The target was 5-formyltetrahydrofolate cyclo-ligase.

Target sequence: MTAAAVSGAKRSLRSELKQRLLTMSAEERLRQSRLVTQKVIAHSQYQKSKRISIFLSMQDEIETEEIIKDIFRQGKTCFIPRYQFQSSHMDMVRLASPEEISSLPRTSWNIPQPGEDEVREEALSTGGLDLIFMPGLGFDNHGNRLGRGKGYYDTYLKRCLQSQDGKPYTLALAFREQICPQVPVDENDVKVDEVLYEDSSAP

Starting minibinder: MKFSKEERKFIMRAIGEYLVPNWEEGDEEAVKLGLRLAKEGTDEEFAAFLREFEKRHPEVTIEKLREMYKNR

The two are predicted to dock like this:
Amino acid sequence: MTAAAVSGAKRSLRSELKQRLLTMSAEERLRQSRLVTQKVIAHSQYQKSKRISIFLSMQDEIETEEIIKDIFRQGKTCFIPRYQFQSSHMDMVRLASPEEISSLPRTSWNIPQPGEDEVREEALSTGGLDLIFMPGLGFDNHGNRLGRGKGYYDTYLKRCLQSQDGKPYTLALAFREQICPQVPVDENDVKVDEVLYEDSSAP
Amino acid sequence: MKFSKEERKFIMRAIGEYLVPNWEEGDEEAVKLGLRLAKEGTDEEFAAFLREFEKRHPEVTIEKLREMYKNR
């Protein structure tokens, strides 16, 4: 598939997935988020991981709040994304507690993240990550991911692979509505190791 | 319609922030164009860019961006 054909296929699939997500009720989103959370907490990779990055969920993503609380309950180290909005660059920066989220600055569009001038511990500077929870708009059974943004996670994962701290495990969290027969990909896209959703096999 | 250099910078930052969770095909080229016009373009050229961007992202209107700038 040509680069232009891949870009067109991605755009079409994004539209379809956004429509599927728009039609989900809040009750169904919560039901699936609870089930996926249970799968995370029981997951062997999660249980053994000490240094974890996790996204702060949008309304149309698996709710991560209970997973974040469990990260701190288990004494694990939690990192969250901080995006550079004019590039594909982001860092994973230390979160001090679940309660800190409510006091984080918000972008003009009400998205919480630490300010770009705030000094914070960055995961790749202090030992890397054992596990990255992966957001996305869509996923297939081959580990391919269709992202929402400009390749932030693909770029970050390439930095992780070049690091001395070892390769993190990548665990995507998805509603069943986000599972596709095939996700279009190009050479810049990085696969995830596993996708957890309502119907996925228990670890 | 007039856009100061400060307002153009603010608007392009707000657009970049919006696109973090809302990226669509063509937005890379749109951002490149917007950044160039913010630096070098006339007010008319920048307004035209914003109108085209609004067609792709209806939630991001010129009126909303200007209101956000005023309330910054």

All structures and binding effects described here were predicted by computer, not measured in a lab.

The first mutant carried E17M, in the binder's first helix. E17 lay against the target's F85 and T107 and hydrogen-bonded to both the side chain and backbone of its S108. With methionine there, predicted affinity fell below that of the starting design, which remained the baseline. The mutant could not be placed reliably on the target. Methionine has no carboxylate to accept those hydrogen bonds, which probably explains the loss.

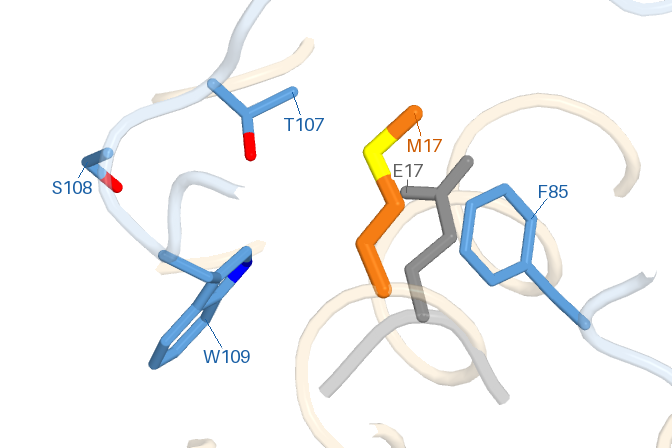
E17M, with the old side chain in gray, the new one in orange, and target residues F85, T107, S108 and W109 in blue. These views use one predicted model apiece and draw its polar contacts as dashes; the description keeps to bonds found in a majority of the models.

Next came E28F with M68R. E28, in helix 2, had no consistent contact with the target, while M68, in helix 4, rested on the target's S108 and W109. The pair was expected to weaken binding, and gave no dependable model of the complex. Arginine may have been too polar for that spot, or phenylalanine unwelcome on helix 2.

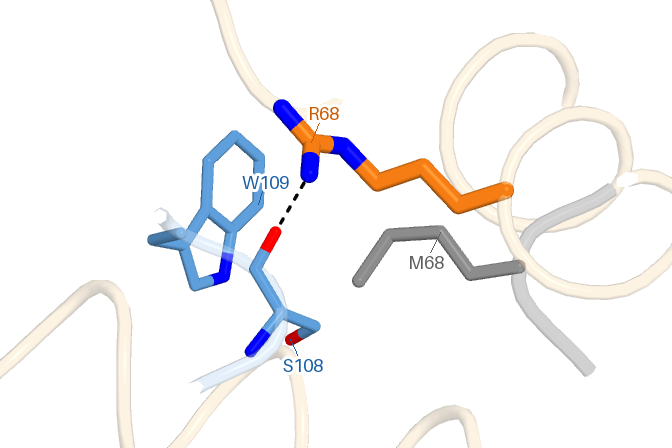
M68R beside the target's S108 and W109.

Another double mutant combined Y18V in helix 1 with M68N. Both original residues touched the target's W109, and M68 also met its S108. In the prediction, this mutant seemed to bind far less strongly than the baseline. Its contacts were uncertain, but both replacements are shorter, so together they may have left the large tryptophan ring poorly covered.

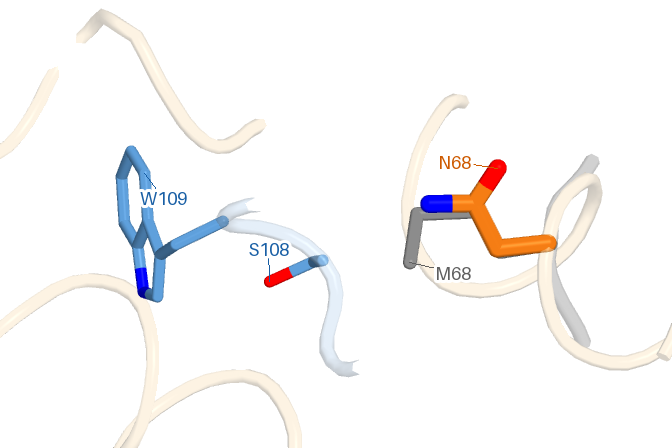
M68N with target residues S108 and W109.

V20E changed a helix 1 valine that nestled against the target's Y83 and Y152. When the binder carried glutamate there, its computed affinity dropped sharply. No clear binding arrangement emerged. A charged group is costly to pull out of water, and these aromatic neighbors probably offered little in return.

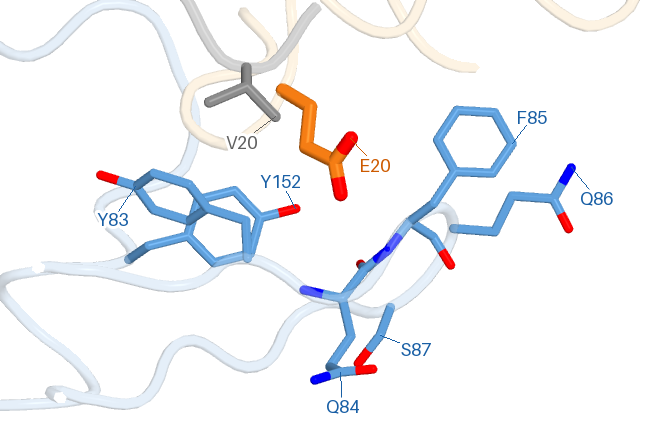
V20E among target residues including Y83, F85 and Y152.

R13L replaced a helix 1 arginine that formed a salt bridge with the target's E116. It was expected to weaken binding greatly, and the binder's placement became uncertain. Leucine cannot pair with a carboxylate, so losing the bridge is a plausible cause.

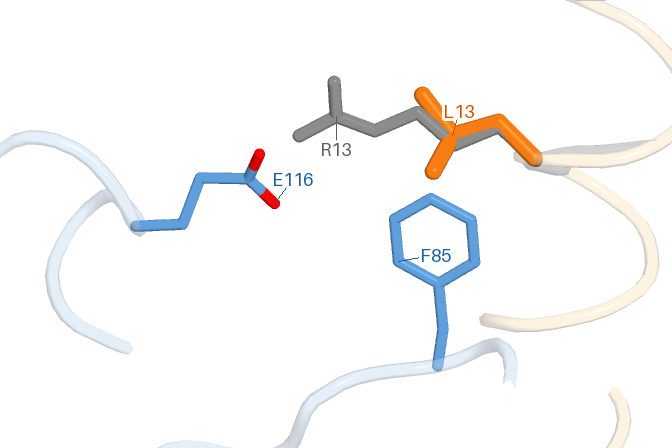
R13L, overlaid on the baseline's pose, with the target's F85 and E116.

V20S put serine in place of the valine that met the target's Y83 and Y152. As modelled, the mutant appeared to bind less strongly than the baseline. There was no trustworthy complex to inspect, but a small hydroxyl-bearing side chain is likely a poor substitute for hydrocarbon against these rings.

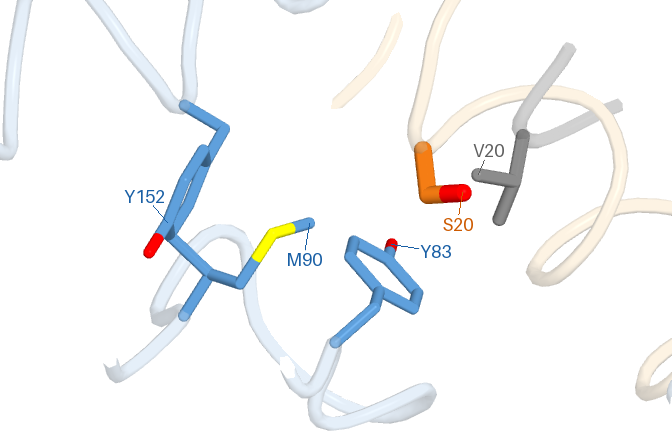
V20S near the target's Y83, M90 and Y152.

V20Q exchanged the same valine, beside the same target tyrosines, for glutamine. With this mutation, predicted affinity went down, and the new contacts could not be established. Glutamine is neutral, so the trouble at position 20 seemed to extend beyond charge to polar side chains generally.

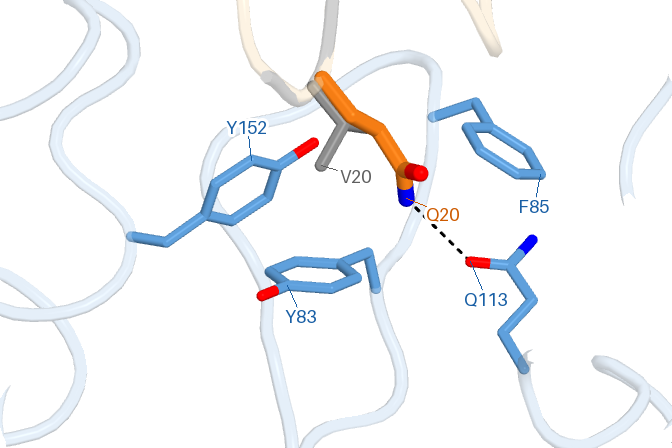
V20Q with the target's Y83, F85, Q113 and Y152.

Y18D swapped out the helix 1 tyrosine that leaned on the target's W109. The change was expected to reduce binding severely. It left the binder without a well-defined position, probably because a short, charged aspartate cannot supply the broad surface that tyrosine offered the tryptophan.

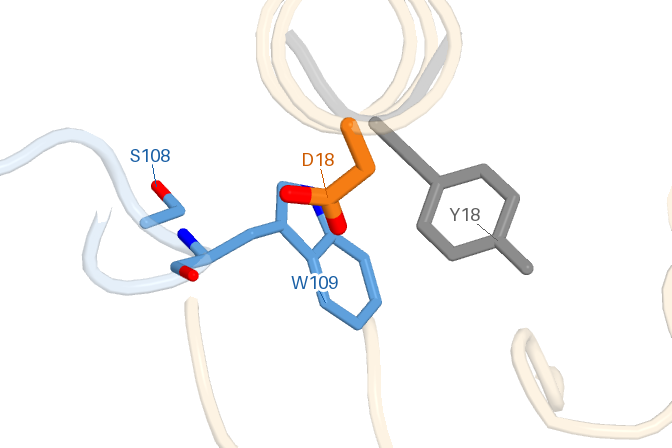
Y18D, superimposed on the baseline's pose, beside the target's S108 and W109.

G16D and G26D turned two glycines into aspartates. G16, in helix 1, only grazed the target's F85, and G26, in helix 2, had no lasting contact. This mutant seemed, by prediction, to bind more strongly, and it became the new baseline.

D16 settled against the target's F85 and Q86 and hydrogen-bonded to the Q86 backbone. D26 formed a salt bridge with the target's R11, and the binder's E25 gained contact with the target's R14. Both mutations put a side chain where there had been none, within reach of a suitable partner, so either or both could have supplied the gain.

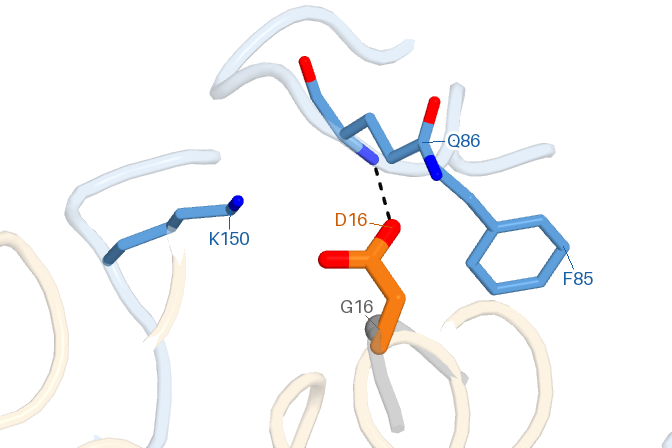
G16D with target residues F85, Q86 and K150.

On that background, R13K and L19V altered helix 1. R13 now touched the target's F85 as well as pairing with its E116, while L19 just brushed the target's R148 and G149. With both substitutions, computed affinity fell steeply, and no reliable complex was found. Keeping a positive charge at position 13 was not enough. Lysine's shorter reach may have mattered, or valine, a poorer helix former than leucine, may have unsettled the binder.

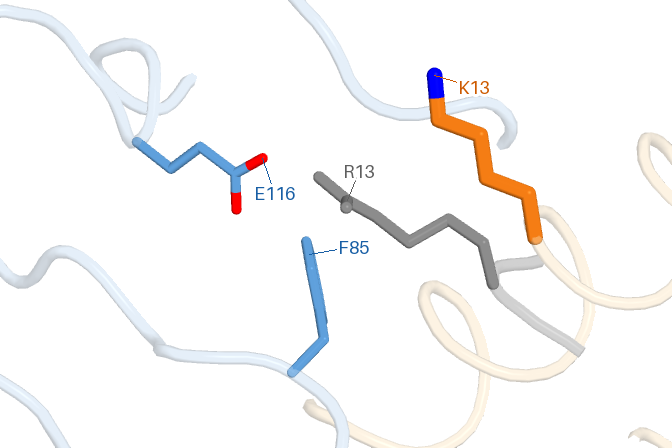
R13K near the target's F85 and E116.

P21Y replaced a helix 1 proline that sat against the target's M58 and I111. It was expected to improve binding, and was carried forward. Y21 kept both contacts and also reached the target's Y83, while the binder's D16 shifted its hydrogen bond from the backbone of target Q86 to the side chain. The larger aromatic ring probably filled this mostly nonpolar patch better.

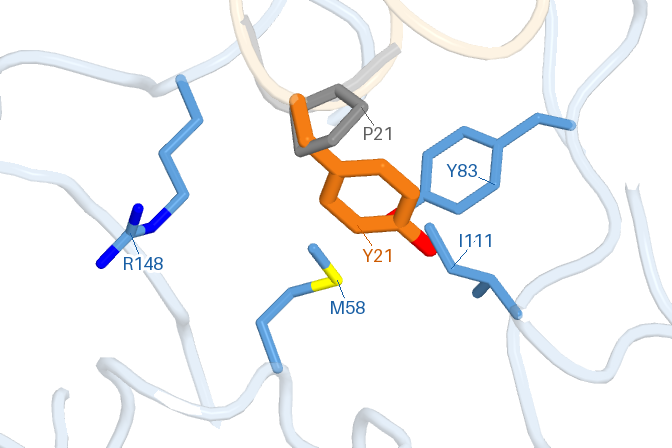
P21Y among the target's M58, Y83, I111 and R148.

L65Y changed a helix 4 leucine that made only glancing contact with the target's W109. The modelled mutant appeared to bind much more weakly than the baseline. Its placement was too uncertain to show why, though tyrosine may have crowded the binder's own packing near that tryptophan.

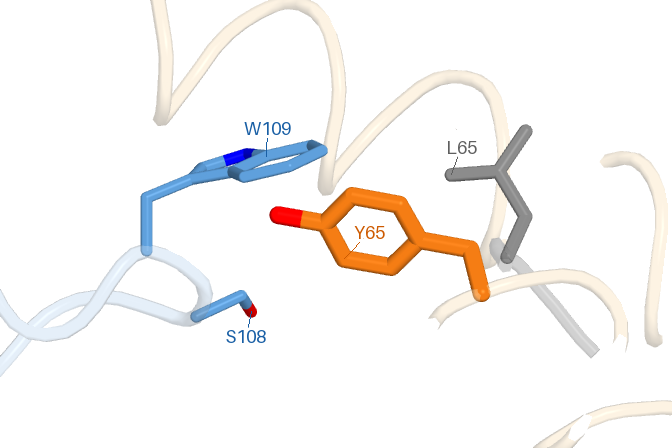
L65Y, laid over the baseline's pose, with the target's S108 and W109.

A14P introduced proline into helix 1, where alanine made a backbone hydrogen bond to the target's W109. Once the binder carried it, predicted affinity rose, and the mutation joined the baseline. P14 preserved the hydrogen bond and added packing against the target's S108 and W109, although the binder's W23 lost a backbone hydrogen bond to target R14. Proline often disrupts helices, but here the extra contact from its ring apparently outweighed any cost.

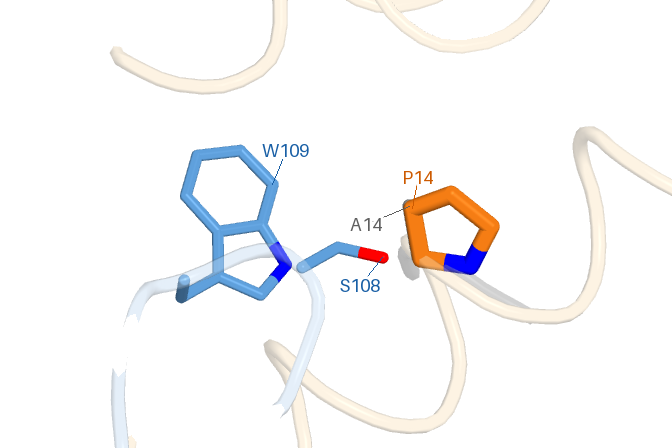
A14P beside target residues S108 and W109.

M68L substituted leucine for the helix 4 methionine lying on the target's S108 and W109. It was expected to leave binding about as it was, so the baseline did not change. L68 still touched S108 but no longer W109, suggesting that this particular contact with the tryptophan was dispensable.

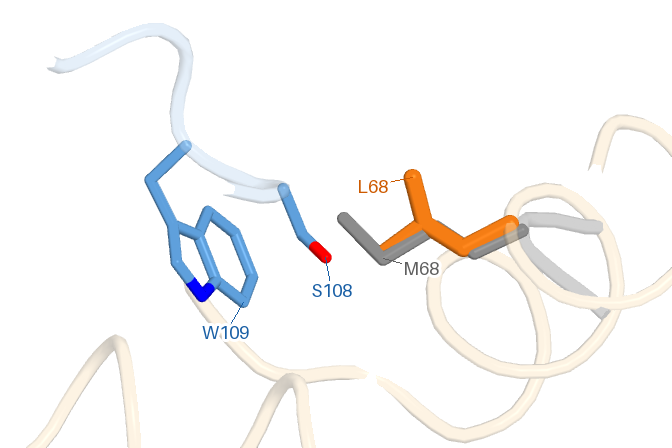
M68L next to the target's S108 and W109.

M68L then reappeared alongside V20A. In the baseline, V20 contacted the target's Y83, F85 and Y152, and M68 its S108 and W109. The double mutant seemed to bind more tightly in the prediction, and both mutations were kept.

A20 retained the target's F85 and Y152 but gave up Y83, and L68 again touched only S108. Elsewhere, the binder's E24 gained contact with target R14, while its P14 and D16 lost their packing against target S108 and Q86, respectively. Since M68L alone had made little difference, V20A was the likely driver, at least in leucine's company. Alanine is nonpolar, unlike the earlier replacements at this position, and its small size may have suited a binder whose Y21 now also reached target Y83.

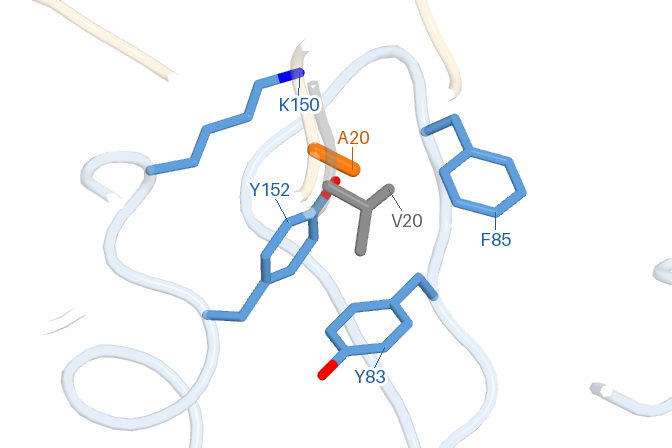
V20A with the target's Y83, F85, K150 and Y152.

W23Y and V60F changed two loop residues. W23 lay across the target's G149 and K150 and shared a backbone-to-backbone hydrogen bond with its R148, while V60 touched target W109. With this pair, modelled affinity fell a long way, and the complex was poorly defined. Tyrosine might have covered the target loop less well, or phenylalanine might have been too bulky beside W109; the effects could not be separated.

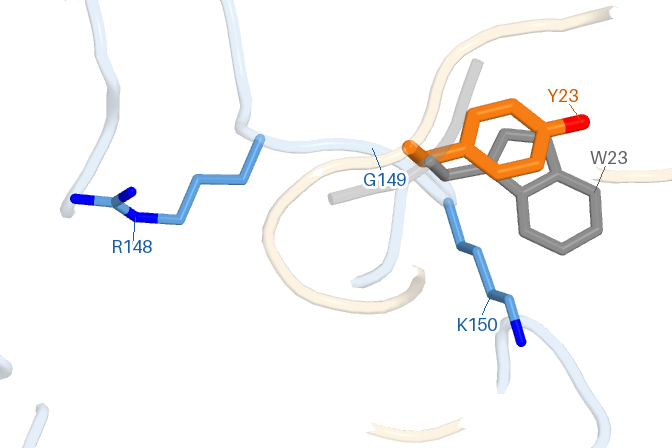
W23Y against the target's R148, G149 and K150.

K64W replaced a helix 4 lysine that rested against the target's W109. It was expected to weaken binding substantially, and no convincing arrangement resulted. Lysine's flexible hydrocarbon stem can drape along an aromatic ring, whereas a rigid, bulky tryptophan may not have fitted.

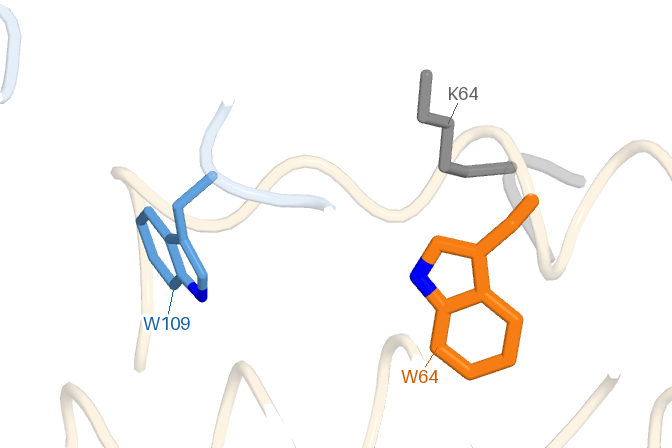
K64W beside the target's W109.

R13P and Y18E both lay in helix 1. By this point R13 had no persistent contact with the target, while Y18 still leaned on target W109. As computed, the mutant seemed to bind far less strongly than the baseline.

P13 made no regular contact either, and E18 still touched W109. The binder's P14 and E17 gained packing against target S108, and its L65 against W109. Meanwhile, its Y21 and E24 lost their packing with target R148 and R14, and its R56 was no longer near the like-charged target R11. These mixed shifts do not explain so large a drop. Glutamate may have been a poor partner for tryptophan, echoing Y18D, or a second consecutive proline may have distorted the helix.

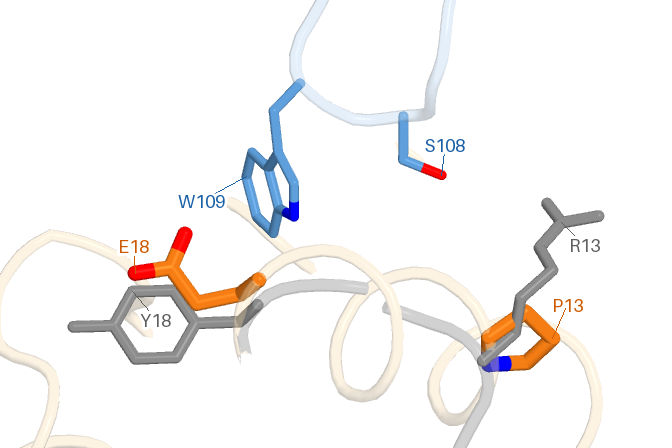
Y18E and R13P with target residues S108 and W109.

The best design overall was therefore the one carrying A14P, G16D, V20A, P21Y, G26D and M68L. It was predicted to bind far better than the starting design, with a confidently modelled interface.

Final sequence: MKFSKEERKFIMRPIDEYLAYNWEEDDEEAVKLGLRLAKEGTDEEFAAFLREFEKRHPEVTIEKLRELYKNR

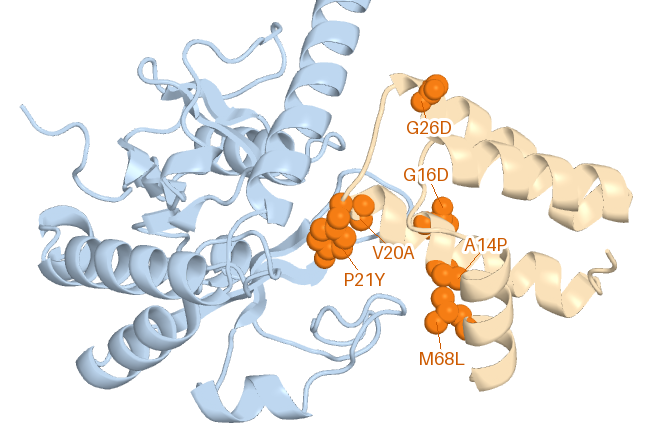
The whole final complex, with the target in pale blue, the binder in pale orange and the side chains that differ from the start as orange spheres.

The predictions favored a binder that surrounded the target's W109, using proline at 14, tyrosine at 18, valine at 60 and lysine at 64, with methionine or leucine nearby at 68. Along helix 1, they favored glutamate at 17 to hydrogen-bond with target S108, a small nonpolar residue at 20 against target F85 and Y152, and an aromatic ring at 21 to span target M58, Y83 and I111. The binder's W23 held the target loop from R148 to K150.

Around these contacts, the preferred design was polar and largely acidic. Its D16 hydrogen-bonded to target Q86, N22 to target K18 and E25 to target S7, while its E24 and D26 paired with the target's R14 and R11.

The predictions argued against polar side chains at binder position 20, acidic ones at 18, methionine at 17 and large aromatics at 64 or 65. They also favored leaving the binder's R13 alone: every mutant that replaced it fared much worse, though only R13L tested that position by itself, and its salt bridge was absent from the final model.